Target, an anti-sigma factor antagonist from an Anaerolineales bacterium: MDIQIKQIDNIIIAHISGELNQKTSPALQERLIPLIQPDCKILLEMSNLSSLSSAGLRILLLLYRQINAGQGQVVLAGLTEMVEDTMSITGFLTFFTAYKTLDEGIAALRHNLIT

Starting antibody Fv: VH: QVQLPESGPRLVKPSETLSLTCSVSGESISESIAYWTWIRQHPGKGLEWIGNINDEGLPIYSPSLKTRLTISIDTSKNQFYLRLNSATAADTAVYYCARLDNIYDSSGGLYFLMTVWGQGTTVTVSS VL: DIVMTQSPLSLPVTPGEPASISCRSSQSVQSKFGRNYLDWYLQKPGQSPQLLIYLASNRFSGVPDRFSGSGSGTYFTLKISRVEAEDVGVYYCMQGVNAQYTFGQGTKVEIK

Structure prediction before any mutation:
Amino acid sequence: MDIQIKQIDNIIIAHISGELNQKTSPALQERLIPLIQPDCKILLEMSNLSSLSSAGLRILLLLYRQINAGQGQVVLAGLTEMVEDTMSITGFLTFFTAYKTLDEGIAALRHNLIT
Amino acid sequence: QVQLPESGPRLVKPSETLSLTCSVSGESISESIAYWTWIRQHPGKGLEWIGNINDEGLPIYSPSLKTRLTISIDTSKNQFYLRLNSATAADTAVYYCARLDNIYDSSGGLYFLMTVWGQGTTVTVSS
Amino acid sequence: DIVMTQSPLSLPVTPGEPASISCRSSQSVQSKFGRNYLDWYLQKPGQSPQLLIYLASNRFSGVPDRFSGSGSGTYFTLKISRVEAEDVGVYYCMQGVNAQYTFGQGTKVEIK
Repeated sequence: MDIQIKQIDNIIIAHISGELNQKTSPALQERLIPLIQPDCKILLEMSNLSSLSSAGLRILLLLYRQINAGQGQVVLAGLTEMVEDTMSITGFLTFFTAYKTLDEGIAALRHNLIT
Repeated sequence: QVQLPESGPRLVKPSETLSLTCSVSGESISESIAYWTWIRQHPGKGLEWIGNINDEGLPIYSPSLKTRLTISIDTSKNQFYLRLNSATAADTAVYYCARLDNIYDSSGGLYFLMTVWGQGTTVTVSS
Repeated sequence: DIVMTQSPLSLPVTPGEPASISCRSSQSVQSKFGRNYLDWYLQKPGQSPQLLIYLASNRFSGVPDRFSGSGSGTYFTLKISRVEAEDVGVYYCMQGVNAQYTFGQGTKVEIK
């Protein structure tokens, strides 16, 4: 699994590639938890994420809770059909807003349009 | 083996809160990657899903019950709970808890199944 | 809400005969990935429900091969090739789109 962090204005963009599972989720947690600050804006770009296990979902929920506890925002972008399917059947899309493209996600975070 | 006995008052007066406990045995909730579910079955009728809670304490509720419903989890007691406010006769049912387990299909896709159910407990809402 | 409608609601059978139960959804339960979020449960008399079929056509572990599921989108069928006495009970279909579960009304299978 590979994680590339970029920042545009006050938005942190994490490009996540490969597989997110029990083996790889500790690395994601280690890289992203320190970036969580009050009022943070985080976009998870996932167009190169090929698989998502239940353990991976659990780490995403942990990130969601910690970001929201600090009044931050987190959105997803570029879900593959398989990953979107997994998130749909697990109810994850009630917690995360997912955008088709990176640019749409950035625009939403800039305008505070996340529900 | 995982077992899910339900417990709580069998008679609830109208307008009072229906409260049930599901005690999980054979597995620790804090170490499980599973979802914990409440389902009910009305007399002479079918099954109705009430809601789920995950191990991080985030619930998903049936839209029809959401305004009266609280599901919670206590990992230290290995239990999860149902509270349904403002009970009416329409809430008379057998209440089940269930474990929503994960599997991977032949394409490697994740799916969740209700593989373990409690025995059920009858709750009557009556004066 | 996605409404699940089963037919028939009552199904008297003779042991050894085939049985067929249909389940229709008010909206497609098929994902963009092509999976059908449709499961079948059996509740035997005096027991809790037990899983039979998941994702429309997959038998759960320990379920006899006389049970088979088929269908996609909005119409699904559970078949029992040769009914046995232990197959009596109420059969439910259930959909799980967006983790919002709804059950059919149930089909009561009983011996004539």

The site was largely helical, with a hydrophobic stretch (L61, I89, F92, F95), basic R58 and R65, acidic E81 and D85, and small polar S53 and S54. Target residues carry no prefix, while H: and L: mark the antibody's heavy and light chains, each numbered sequentially. All structures and effects described here were computed by a model, not measured.

## Design 1

The mutations were Y to F at position H:104 and S to N at H:107 (CDR-H3), with K to R at L:32 and F to Y at L:33 (CDR-L1). Predicted affinity fell sharply. Lacking a hydroxyl, H:F104 lost the hydrogen bond to the S54 backbone and left S53. That was a plausible cause, since the other mutations changed few contacts.

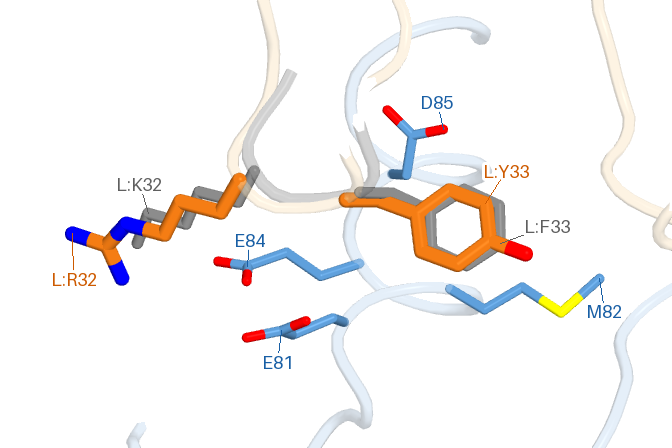
F to Y at L:33 and K to R at L:32, old side chains gray and new orange, with target E81, M82, E84 and D85 in blue. Only one of the repeated predictions is pictured each time, with dashes for its possible hydrogen bonds; some don't hold up in repeat predictions, and the text doesn't count them.

## Design 2

E to Q at position H:56, L to S at H:110, F to Y at H:112 and Y to T at L:101 together underperformed badly in silico. No reliable pose emerged. Neutral glutamine could not have kept the salt bridges from H:E56 (CDR-H2) to R58 and R65, and serine offered less to pack against S54 and T86.

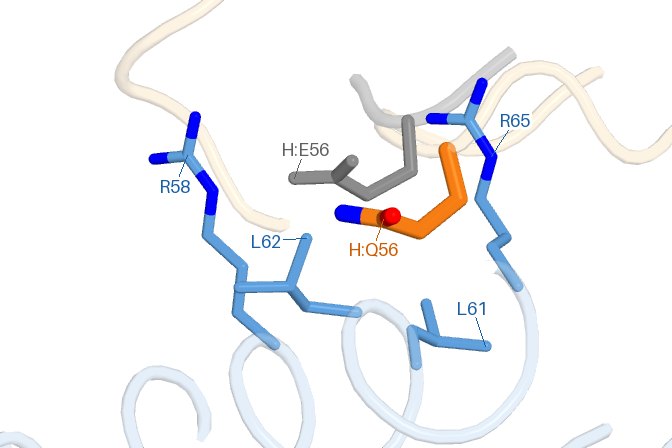
E to Q at H:56, overlaid on the earlier pose, with R58, L61, L62 and R65.

## Design 3

This design combined E to T at position H:56, N to L at H:102, L to I at H:110 and Y to E at H:111. Predicted affinity was far lower. The pose was uncertain, so disrupted CDR-H3 packing against S54, T86 and I89 was only a possible explanation.

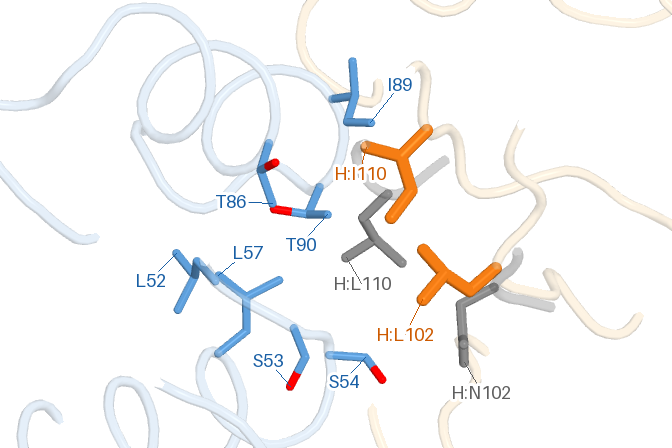
L to I at H:110 and N to L at H:102, overlaid on the earlier pose near S54, T86 and I89.

## Design 4

With L to N at position H:110 and Y to N at L:37, predicted affinity decreased steeply. The antibody could not be placed reliably. H:L110 had lain against S54 and T86, and L:Y37 had hydrogen-bonded to D85 and covered I89; small polar asparagines probably replaced that packing poorly.

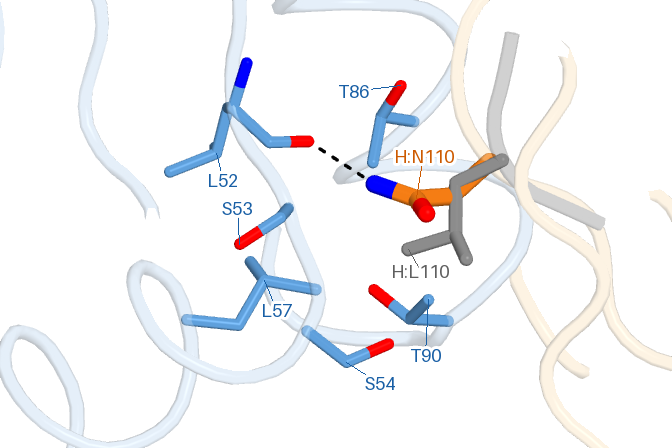
L to N at H:110, near S54, L57, T86 and T90.

## Design 5

N to S at position H:102 plus Y to D at H:111 was expected to hurt. The serine gained a hydrogen bond to S54, but the aspartate hardly reached I89. Replacing a ring with a charge beside that hydrophobic residue probably cost more.

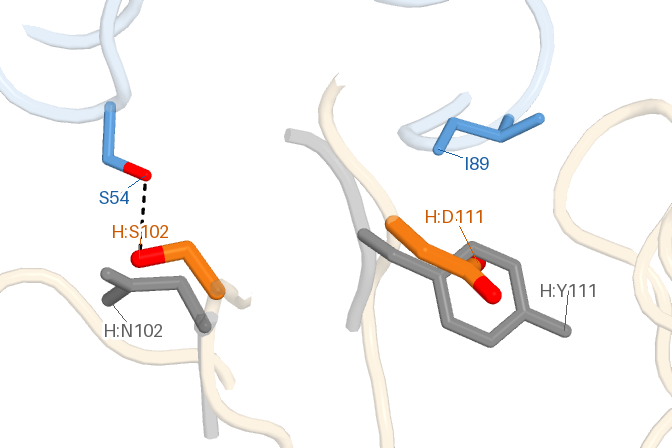
N to S at H:102 and Y to D at H:111, with S54 and I89.

## Design 6

S to K at position H:32 and I to T at H:33 (CDR-H1) accompanied I to M at H:60 and L to F at H:110. Predicted affinity fell a long way. H:T33 gave up packing on S54 and A55, and H:M60 lost F95. H:F110 reached T90, but neighbouring H:Y111 left I89, perhaps through crowding.

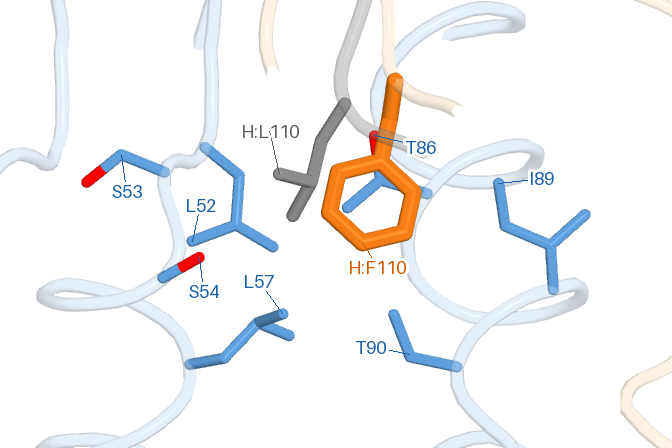
L to F at H:110, near S54, T86, I89 and T90.

## Design 7

After E to L at position H:56 and Y to P at L:37, predicted affinity rose, and this replaced the start as the best design so far. H:L56 traded its salt bridges for packing on R58, L62 and R65, keeping L61 and its backbone hydrogen bond to R65. Leucine plausibly suited these leucines and arginine stems. L:P37 retained I89 but lost the hydrogen bonds to D85. Neither mutation was tested alone.

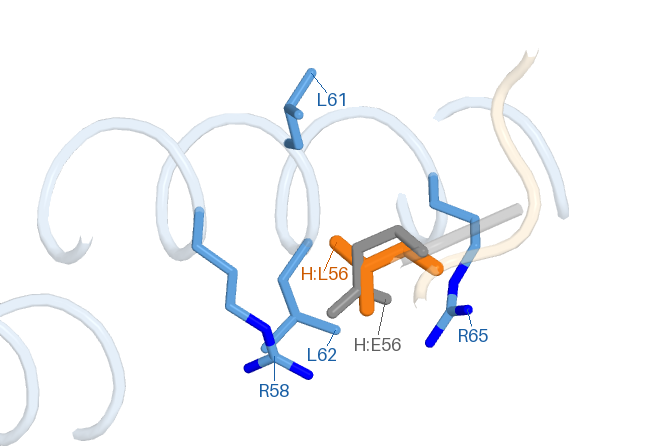
E to L at H:56, with R58, L61, L62 and R65.

## Design 8

F to K at position L:33 with A to T at L:99 (CDR-L3) underperformed design 7 in silico. They added backbone hydrogen bonds to D85 and I89 respectively, while L:N98 lost a hydrogen bond to S88. These contacts did not clearly explain the result.

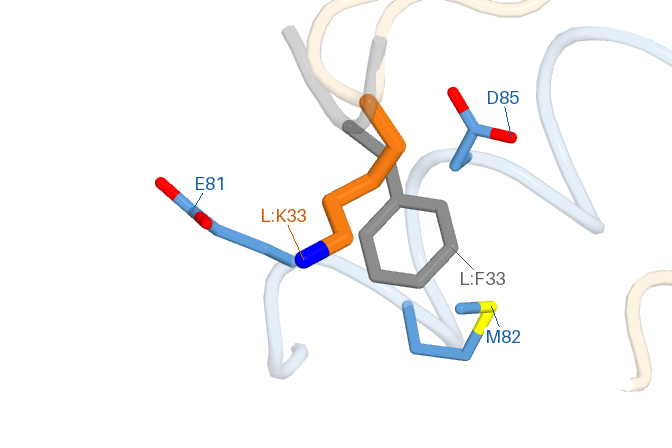
F to K at L:33, with E81, M82 and D85.

## Design 9

The mutations were Y to F at position H:35, D to Y at H:55, Y to E at H:111 and S to E at L:31. Predicted affinity was much lower, with no dependable pose. Charge may have mattered: the salt bridge from H:D55 to R58 was removed, and glutamates replaced the partners of hydrophobic I89 and acidic D85.

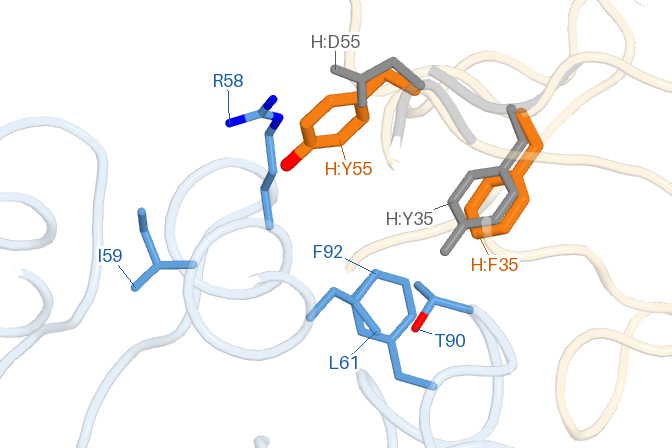
D to Y at H:55 and Y to F at H:35, overlaid on the earlier pose near R58, L61 and F92.

## Design 10

With L to I at position H:56, Y to W at H:104, S to R at L:31 and N to T at L:98, predicted affinity decreased. H:I56 no longer packed on the arginines, H:W104 lost hydrogen bonds to S54, and L:T98 lost those to S88. A new salt bridge from L:R31 to D85 apparently could not compensate.

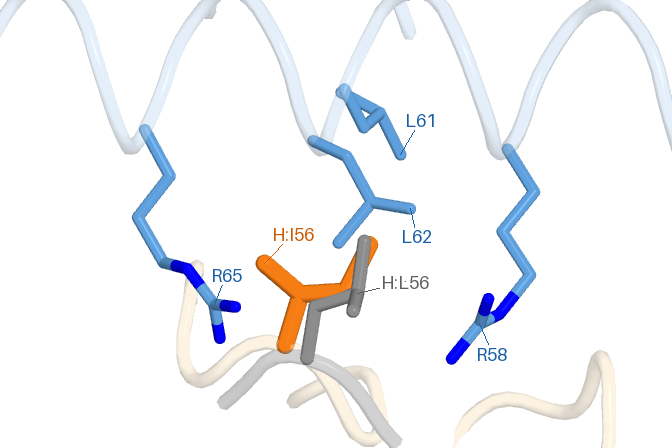
L to I at H:56, with R58, L61, L62 and R65.

## Design 11

Pairing L to F at position H:58 (CDR-H2) with Y to G at H:111 was expected to hurt. H:F58 added R65 to its contacts with L61, Y64 and F95. Glycine, however, had no side chain to cover I89, making it the likelier liability.

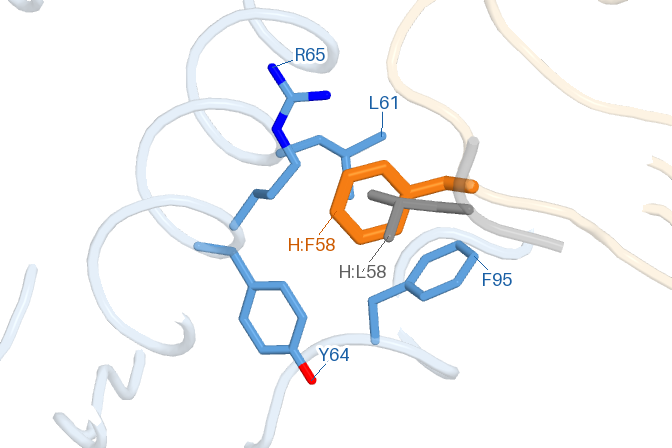
L to F at H:58, with L61, Y64, R65 and F95.

## Design 12

This design combined I to Y at position H:33, L to F at H:58, P to A at H:59 and A to G at L:99. It outperformed design 7 in silico and became the best design so far. The larger H:Y33 exchanged S54 for Q22, A55 and R58, while H:F58 again reached R65, now with H:Y111 intact. L:G99 formed a backbone hydrogen bond with I89, perhaps through added flexibility, and H:59 still only grazed F95. No single mutation could be credited.

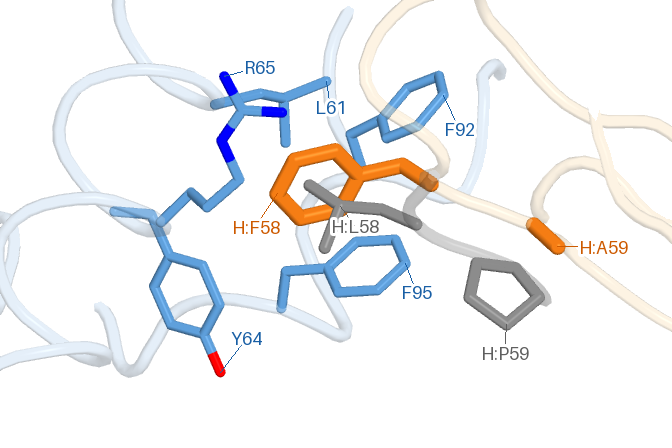
L to F at H:58 and P to A at H:59, with L61, Y64, R65, F92 and F95.

## Design 13

Y to E at position H:33, Y to L at H:35, N to F at H:102 and F to W at H:112 left predicted affinity essentially unchanged, so design 12 was kept. H:E33 left Q22 and R58 but hydrogen-bonded to S54, possibly offsetting the bond lost at H:102. H:L35 still touched F92, whereas H:W112 kept only T90.

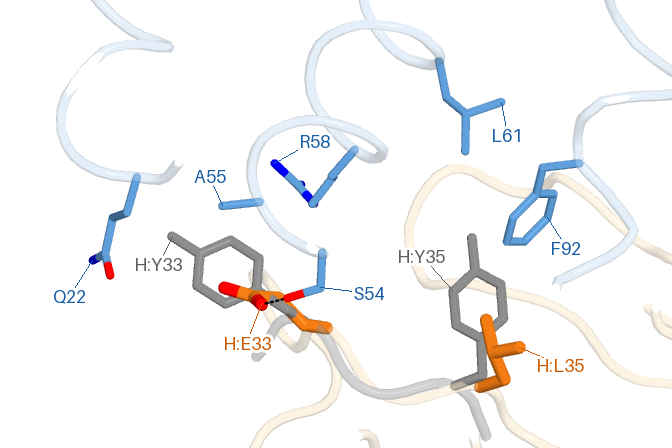
Y to E at H:33 and Y to L at H:35, near Q22, S54, A55, R58 and F92.

## Design 14

After Y to F at position H:33, F to Y at H:58, S to G at H:107 and S to I at L:31, predicted affinity fell steeply. The antibody docked differently, with H:F33 against L57, L61 and F92, and H:Y58 displaced to G91 and T94. Nonpolar L:I31 lost the hydrogen bond to D85. The rearrangement obscured individual effects.

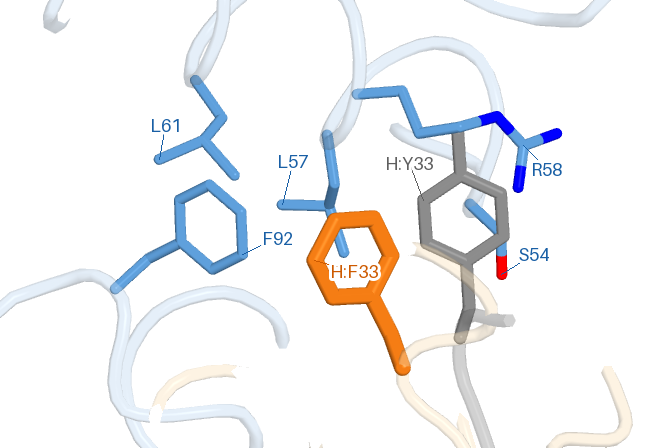
Y to F at H:33, with the old binder overlaid on the new pose near S54, L57, R58, L61 and F92.

## Design 15

The mutations were L to P at position H:113 (CDR-H3), F to S at L:33, P back to Y at L:37 and G to R at L:96 (CDR-L3). Predicted affinity increased over design 12, and all four were kept. L:S33 hydrogen-bonded to D85 where phenylalanine had only packed, plausibly suiting this acidic patch, and L:Y37 restored packing on I89. H:P113 made no lasting contact and L:R96 only brushed I89, so any contribution from them was probably indirect.

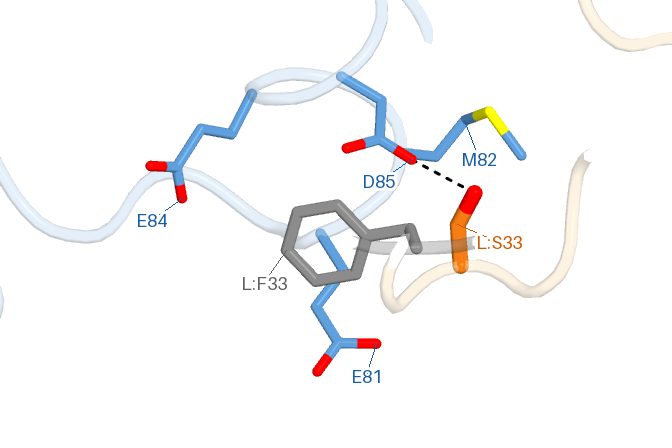
F to S at L:33, with E81, M82, E84 and D85.

## What the predictions favored

Design 15 was best overall, with far higher predicted affinity than the start: VH: QVQLPESGPRLVKPSETLSLTCSVSGESISESYAYWTWIRQHPGKGLEWIGNINDLGFAIYSPSLKTRLTISIDTSKNQFYLRLNSATAADTAVYYCARLDNIYDSSGGLYFPMTVWGQGTTVTVSS VL: DIVMTQSPLSLPVTPGEPASISCRSSQSVQSKSGRNYLDWYLQKPGQSPQLLIYLASNRFSGVPDRFSGSGSGTYFTLKISRVEAEDVGVYYCMQRVNGQYTFGQGTKVEIK

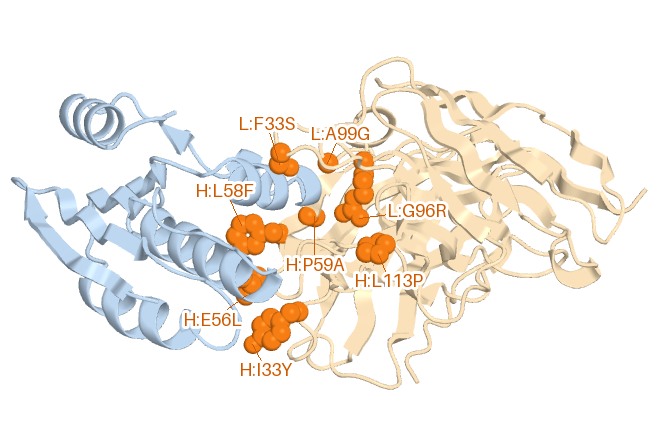
The final complex, target pale blue and antibody pale orange, with side chains differing from the start as orange spheres.

Because mutations always came in groups, each preference was an inference. Around L61, L62, F92 and F95, the predictions favored a hydrophobic CDR-H2, with leucine at H:56, phenylalanine at H:58 and isoleucine at H:60, alongside acidic H:D55 facing R58. Tyrosine suited H:33, near A55 and R58, although glutamate was tolerated in one combination.

I89 and T90 were best covered by the rings of H:Y111, H:F112 and L:Y37, with glycine nearby at L:99. D85 was best met by small hydrogen-bond donors, the serines at L:31 and L:33.

The predictions argued against acidic residues or glycine at H:111, and against replacing H:L110, H:Y104 or L:S31: every design that did so had lower predicted affinity.